Scientist: The target is an ArpU family phage transcriptional regulator from Limosilactobacillus.

Target sequence: MDNLEQLTIFGNTLNIDKTIKKVRHFFEVDYPVAKRRAHRDVTGLSSPVISGMPKGTPIGNATEERLINRAYCRQVVAATPKAIDECSKWSRKLLKWLYLNGEDDTYCINNIPYSERWYYKQLKPTAFIEFAEIYPVEELLVFEKVQ

Starting minibinder: DEELERRAYRVARQAKLILVKYKKKGAAAITPEEQRQIEQAARRAEQAIRELERRLRRRAGRPRDPMTQELQRVLARLRRLLPQLRQALRELAQ

Folding the sequences together gives this model.
């Protein structure tokens, strides 16, 4: 099993924690929104207006704006299972269980040949990083950049 | 074969990260040192592809074996990444 390595590319180190946070937000917020909006009937049904909902993080995240577009939502829905399928074995299984099949962490822990500690420390974080590397619709990788 | 798979995924990971940073910086901002890193990533991807192809030829009688399928997955990923690295290098040569 590969450890998560800090990689320095062009003098920049991958920010593992921020990348994982961005991928988690994608799977827990953006993807469900895209699924809902991609499946909307175009024959005259309108979206519910959700007044008063807290916005996601306002810092430079254009994804919420793009999710208004149905064609973009369809692109997200089509690309997500494909990117998952390209991950390595355990990353692929975990992401399918968690985000395509609706299972929880307990299910994953009970179905892997590794400890719960290893699941949280290495296996799940690795799956998120691999997804970010493969997913083509938006940039999910975050680099440590700056002082 | 598991070691080969792990090594090939690391090569693919490095190649993808290099391409992401290349796209963000743009060709005009790439230093000679960074260009050498792109060249090295392309060479490593080529070597990994050749090793995967050799190993998959030895597995031709076992096309449904799970390890054969995992090697094919990472080979396909490297085959998509290598042309992108080569394109980046062509852009830098202009």
């Amino acid at each position: 099993m590969d450890n998560l390595e800090q990689l320095t590319i062009f003098g920049n180190t991958l920010n593992i924690d921020k990348t994982i946070k961005k991928v988690r937000h994608f799977f827990e917020v953006d993807y469900p929104v895209a699924k809902r909006r991609a499946h909307r009937d175009v024959t005259g049904l309108s979206s519910p207006v959700i007044s008063g909902m807290p916005k996601g993080t306002p810092i430079g995240n254009a994804t919420e704006e793009r999710l208004i577009n149905r064609a973009y939502c369809r692109q997200v829905v089509a690309a997500t299972p494909k990117a998952i399928d390209e991950c390595s074995k355990w990353s692929r299984k975990l992401l399918k269980w968690l985000y395509l099949n609706g299972e929880d962490d307990t299910y994953c822990i009970n179905n892997i040949p590794y400890s719960e500690r290893w699941y949280y420390k290495q296996l799940k974080p690795t799956a998120f990083i691999e997804f970010a590397e493969i997913y083509p619709v938006e940039e999910l990788l975050v680099f440590e950049k700056v002082q | 074969d598991e070691e080969l798979e792990r090594r090939a995924y690391r090569v693919a990971r490095q190649a993808k990260l290099i391409l992401v940073k290349y796209k963000k910086k743009g060709a005009a901002a790439i230093t000679p040192e960074e260009q050498r890193q792109i060249e090295q990533a392309a060479r490593r991807a080529e070597q990994a592809i050749r090793e995967l192809e050799r190993r998959l030829r030895r597995r031709a009688g076992r096309p449904r074996d799970p390890m054969t399928q995992e090697l094919q997955r990472v080979l396909a990923r490297l085959r998509r990444l290598l042309p992108q690295l080569r394109q980046a290098l062509r852009e830098l040569a202009q």

Colleague: Every structure here is predicted, and each binding outcome is computed from those models rather than measured.

Scientist: With the starting binder as the template, what does proline in place of Arg77, in helix 3, do?

Colleague: It is expected to hurt. Arg77 rests against the target's Ile134, and the mutant has no reliable modelled position on the target. Proline lacks the backbone hydrogen a helix needs, so it may distort helix 3.

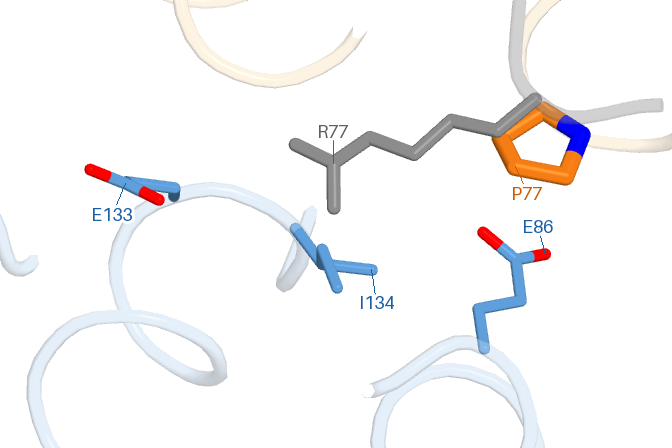
Proline (orange) in place of Arg77 (gray), with target Glu86, Glu133 and Ile134 (blue). Dashes in these pictures mark polar contacts in a single prediction; a bond that most other predictions lack is treated as absent in the text.

Scientist: And arginine in place of Lys16, in helix 1?

Colleague: The modelled interaction stays about the same. Lysine touches target Glu133. Arginine adds a hydrogen bond to that residue's backbone and reaches target Ile134, but these extra contacts bring no evident benefit.

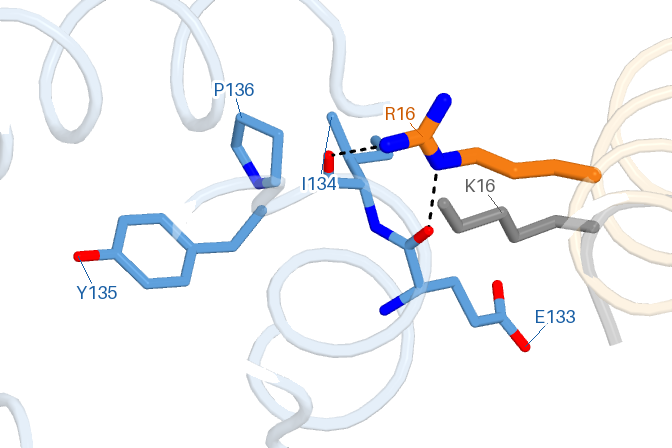
Arginine in place of Lys16, near target Glu133 and Ile134.

Scientist: What about valine in place of Arg13, on the same helix?

Colleague: The modelled interaction gets weaker. Arg13 lies against target Leu7 and forms a salt bridge with Glu133. With valine, the binder's placement becomes uncertain, plausibly because a short, uncharged side chain cannot replace that bridge.

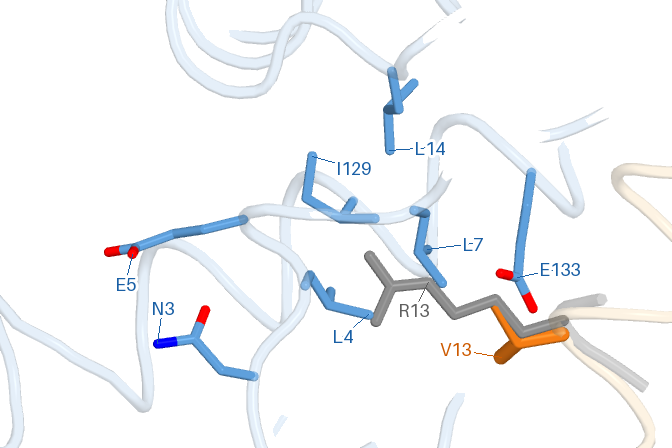
Valine in place of Arg13, near target Leu7 and Glu133.

Scientist: Histidine in place of Tyr9, earlier in helix 1?

Colleague: Little change is predicted. Tyrosine has no consistent partner in this template, and histidine picks up only a contact with target Ser88.

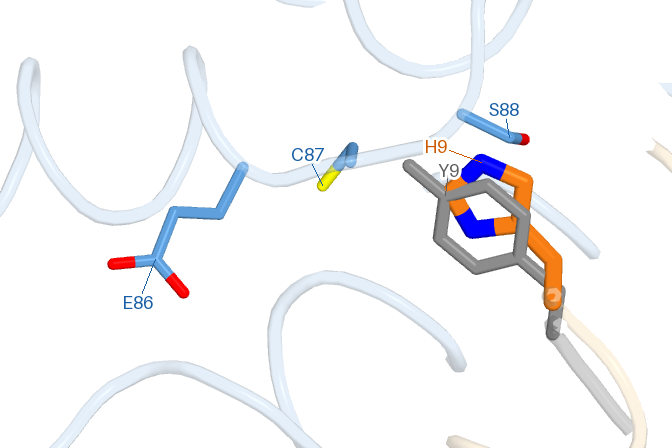
Histidine in place of Tyr9, with target Glu86, Cys87 and Ser88.

Scientist: How does tyrosine in place of Arg73, in helix 3, fare?

Colleague: It is expected to hurt badly. Despite sitting beside the target's positively charged Arg92, Arg73 holds target Asp85 through a salt bridge and a backbone hydrogen bond. The mutant cannot be placed with confidence, perhaps because tyrosine has no charge to offer the aspartate.

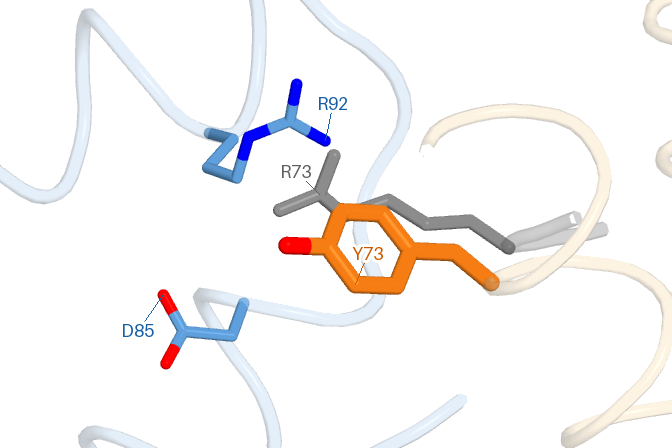
Tyrosine in place of Arg73, with target Asp85 and Arg92.

Scientist: Suppose a mutant has asparagine in place of Val20, in helix 1, and alanine in place of Arg73.

Colleague: The modelled interaction gets much weaker, and no dependable arrangement emerges. In the template, Val20 sits against target Glu139 and Phe143, while Arg73 pairs with target Asp85. This mutant alone cannot tell us which edit matters.

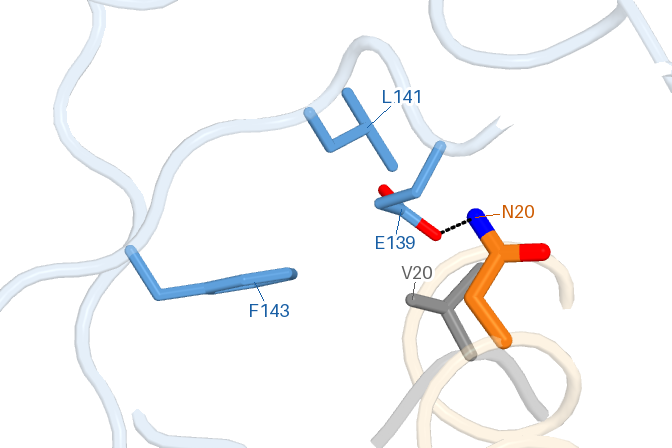
Asparagine in place of Val20, with target Glu139, Leu141 and Phe143.

Scientist: Then asparagine in place of Val20 by itself?

Colleague: The prediction is essentially unchanged. Asparagine gives up valine's contacts and only grazes target Glu133, while binder Arg13 gains a salt bridge to target Glu130, which may compensate. That points to losing Arg73 as the double mutant's main problem.

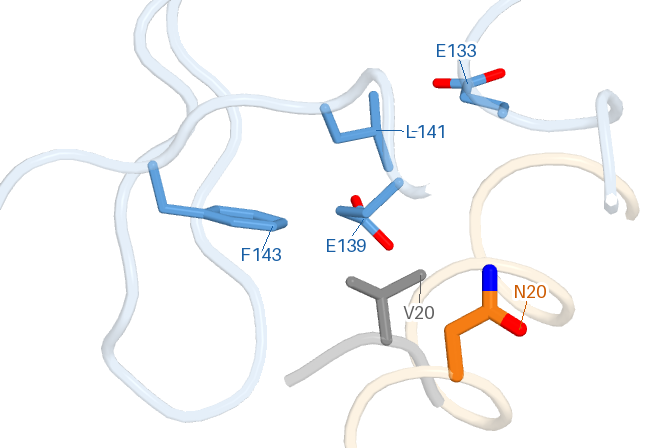
Asparagine in place of Val20, with target Glu133, Glu139, Leu141 and Phe143.

Scientist: Phenylalanine in place of Tyr9?

Colleague: It is expected neither to help nor to hurt. Without its hydroxyl, the ring settles against target Ser88 and Glu130, but as with histidine, simply touching this polar patch seems insufficient.

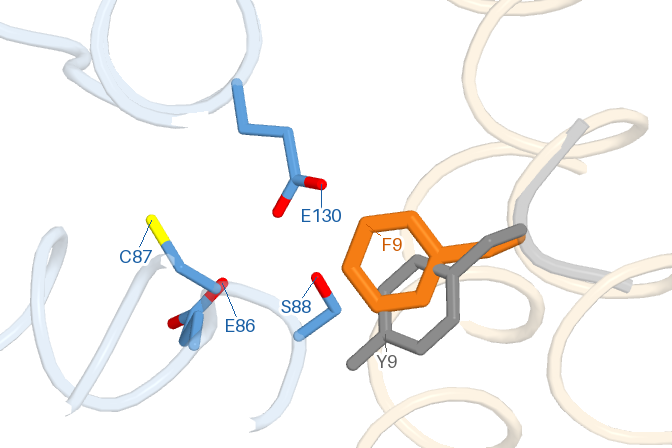
Phenylalanine in place of Tyr9, near target Ser88 and Glu130.

Scientist: What happens with glycine in place of Lys21, in helix 1?

Colleague: The modelled interaction gets much stronger, and this mutant becomes the template. Lysine lies against target Ile9, Phe10, Asn12 and Phe143. Glycine merely brushes the first two, and binder Lys24 now reaches target Phe143. A long, charged side chain at position 21 probably suits this largely hydrophobic patch poorly.

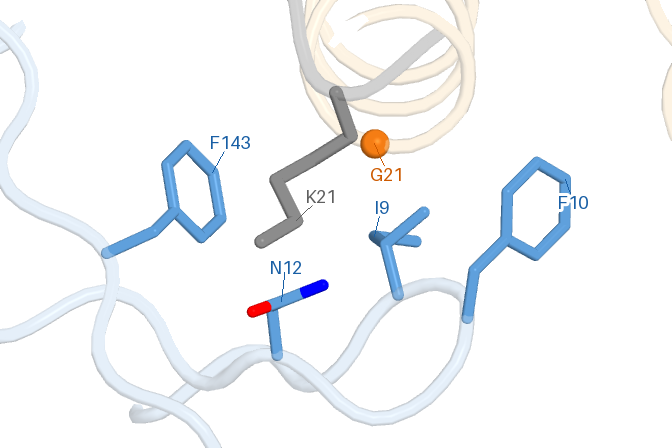
Glycine in place of Lys21, with target Ile9, Phe10, Asn12 and Phe143.

Scientist: And arginine in place of Lys16 on this template?

Colleague: Here it is expected to hurt. Lysine now touches target Glu133 and Leu141. Arginine again bonds to the Glu133 backbone but leaves Leu141, and binder Leu17 loses target Phe143. Those hydrophobic losses may explain why a previously neutral edit now has a cost.

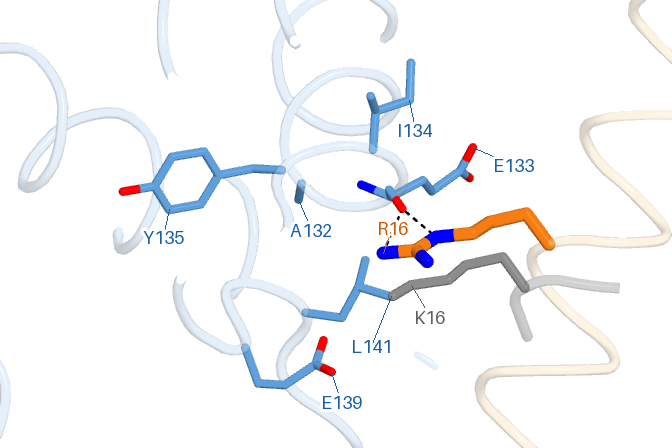
Arginine in place of Lys16, near target Glu133, Glu139 and Leu141.

Scientist: Glutamine in place of Tyr9?

Colleague: The modelled interaction holds steady. In this template, tyrosine hydrogen-bonds to the backbone of target Glu86 and touches Ser88. Glutamine keeps neither contact, suggesting they contribute little.

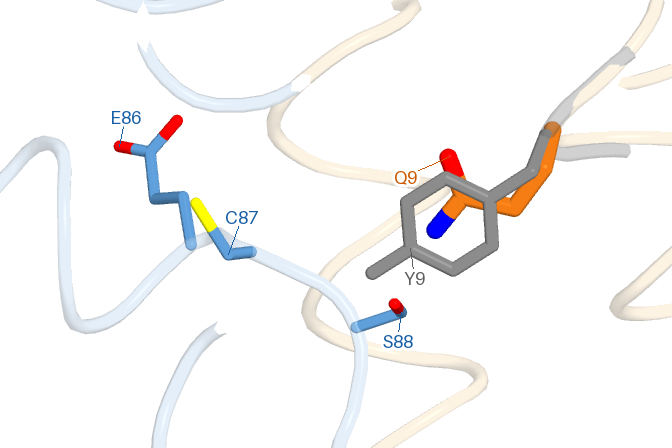
Glutamine in place of Tyr9, with target Glu86, Cys87 and Ser88.

Scientist: How about asparagine in place of both Arg10, in helix 1, and Arg80, in helix 3?

Colleague: Together they weaken the modelled interaction. Position 10 has no lasting target contact either way, whereas position 80 loses its salt bridge to target Glu86. That is a plausible cause, but the edits are not separated, and binder Leu17 also slips off target Phe143.

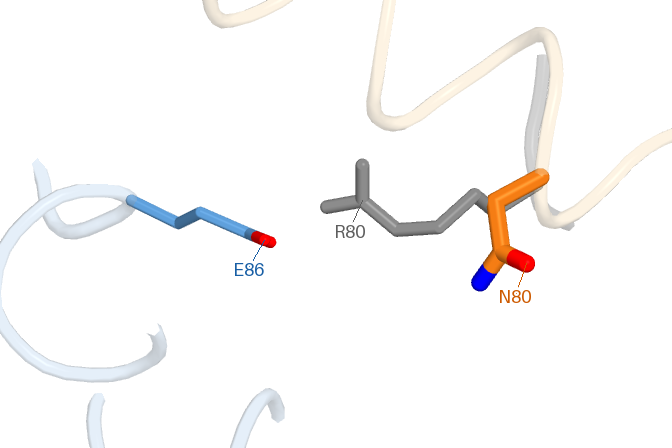
Asparagine in place of Arg80, with target Glu86.

Scientist: Tryptophan in place of both Leu17, in helix 1, and Glu34, in helix 2?

Colleague: Predicted binding is about level with the template. Trp17 keeps leucine's contacts with target Leu7, Ile9 and Phe143, adds Leu14 and hydrogen-bonds to Glu133. Trp34 touches target Phe10, as glutamate does. Binder Arg73, however, loses its salt bridge to target Asp85, possibly cancelling any gain.

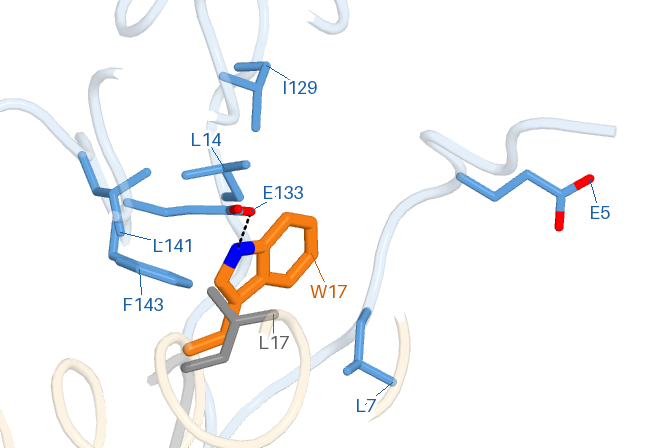
Tryptophan in place of Leu17, near target Leu7, Leu14, Glu133 and Phe143.

Scientist: Arginine in place of Tyr9?

Colleague: That is expected to help greatly, and it joins Gly21 in the template. Arginine keeps tyrosine's contacts with target Glu86 and Ser88 and adds a salt bridge to Glu130, despite nearing the target's Arg92. Binder Lys16 also pairs with target Glu139. Since histidine, phenylalanine and glutamine change little, positive charge with a long reach seems to be the difference.

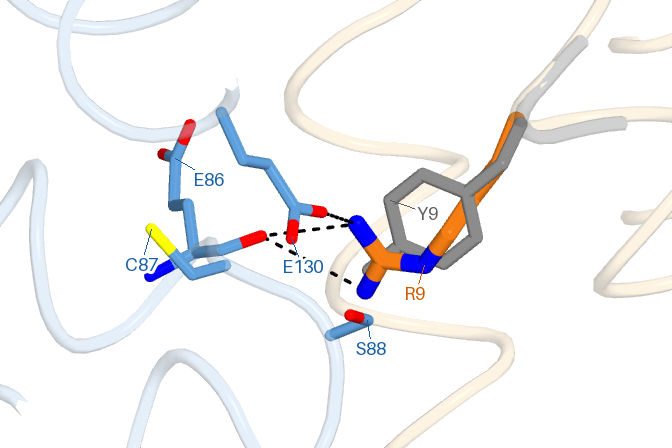
Arginine in place of Tyr9, near target Glu86, Ser88 and Glu130.

Scientist: What about tyrosine in place of Leu17, with valine in place of Gly21?

Colleague: The modelled interaction gets stronger, so both enter the template. Leucine touches target Ile9 and Phe143; tyrosine adds Leu14, Leu141 and a hydrogen bond to Glu133. Valine regains the contacts of the original Lys21 without its charge. Better filling of this hydrophobic patch may explain the gain, though neither edit can be credited alone. Meanwhile, binder Arg9 loses its bridge to target Glu130.

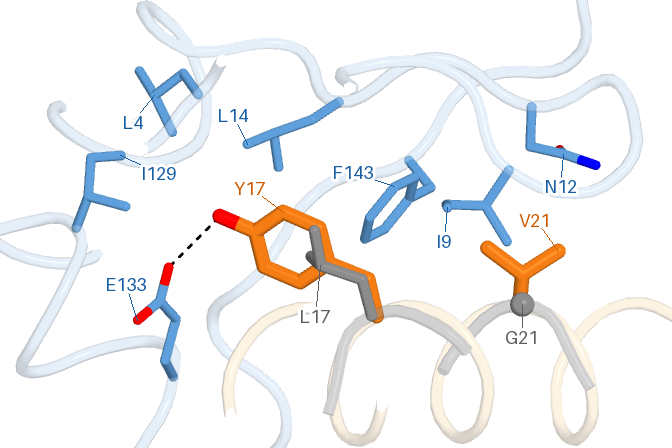
Tyrosine in place of Leu17 and valine in place of Gly21, near target Ile9, Asn12, Leu14, Glu133 and Phe143.

Scientist: Phenylalanine in place of Arg77?

Colleague: No real change is expected. Arg77 now forms a salt bridge with target Glu133 and leans on Ile134; phenylalanine keeps only the latter contact. The charge therefore seems dispensable, which fits the idea that proline disturbs the helix.

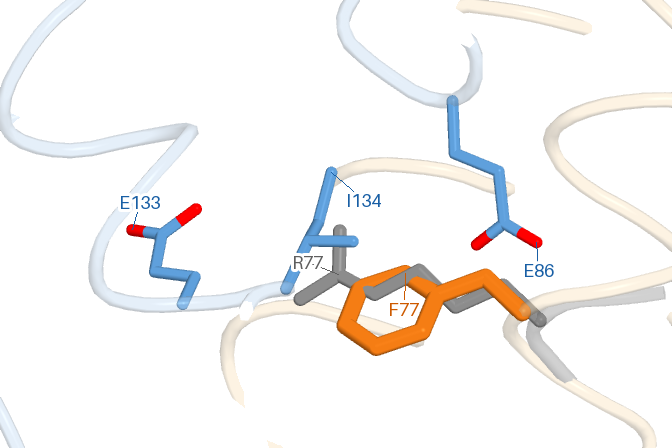
Phenylalanine in place of Arg77, with target Glu86, Glu133 and Ile134.

Scientist: And serine in place of Lys24, in helix 1?

Colleague: The modelled interaction is much the same, so the template stands. Lysine hydrogen-bonds to target Asn12 and the backbone of Phe143, while serine makes no stable contact. Binder Tyr17 gains target Leu7, but the contacts do not clearly explain the tolerance.

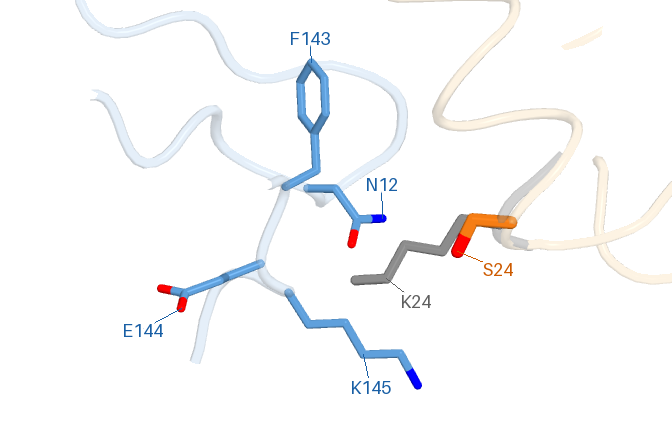
Serine in place of Lys24, near target Asn12 and Phe143.

Scientist: Which design comes out best overall?

Colleague: The one with arginine in place of Tyr9, tyrosine in place of Leu17 and valine in place of Lys21. Its interface is confidently predicted, and its modelled interaction is far stronger than the starting binder's.

Final sequence: DEELERRARRVARQAKYILVVYKKKGAAAITPEEQRQIEQAARRAEQAIRELERRLRRRAGRPRDPMTQELQRVLARLRRLLPQLRQALRELAQ

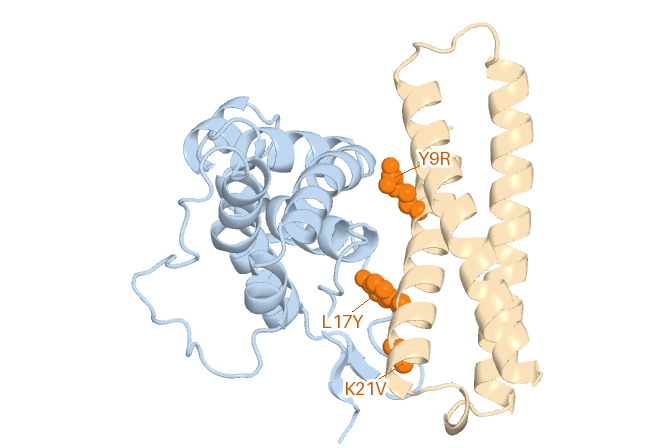
The final complex, with the target pale blue, the binder pale orange and side chains that differ from the start as orange spheres.

Scientist: So what does this target want from a binder?

Colleague: The predictions favor long, positive side chains facing its acidic residues: binder Arg13 at target Glu133, Arg73 at Asp85, Arg9 near Glu86 and Glu130, and probably Arg80 at Glu86. At binder position 16, lysine does at least as well as arginine.

Against the target's hydrophobic Ile9, Phe10 and Phe143, they favor uncharged residues, with binder Tyr17 and Val21 the best combination seen. Binder Ile18, Ile30, Glu34, Gln37 and Ile38 also surround target Phe10, while binder positions 20, 24 and 77 tolerate some change.

The predictions argue against lysine at 21, proline at 77, and uncharged replacements for Arg13 or Arg73. Extra contacts alone often change nothing, so choose side chains whose chemistry matches the patch they face.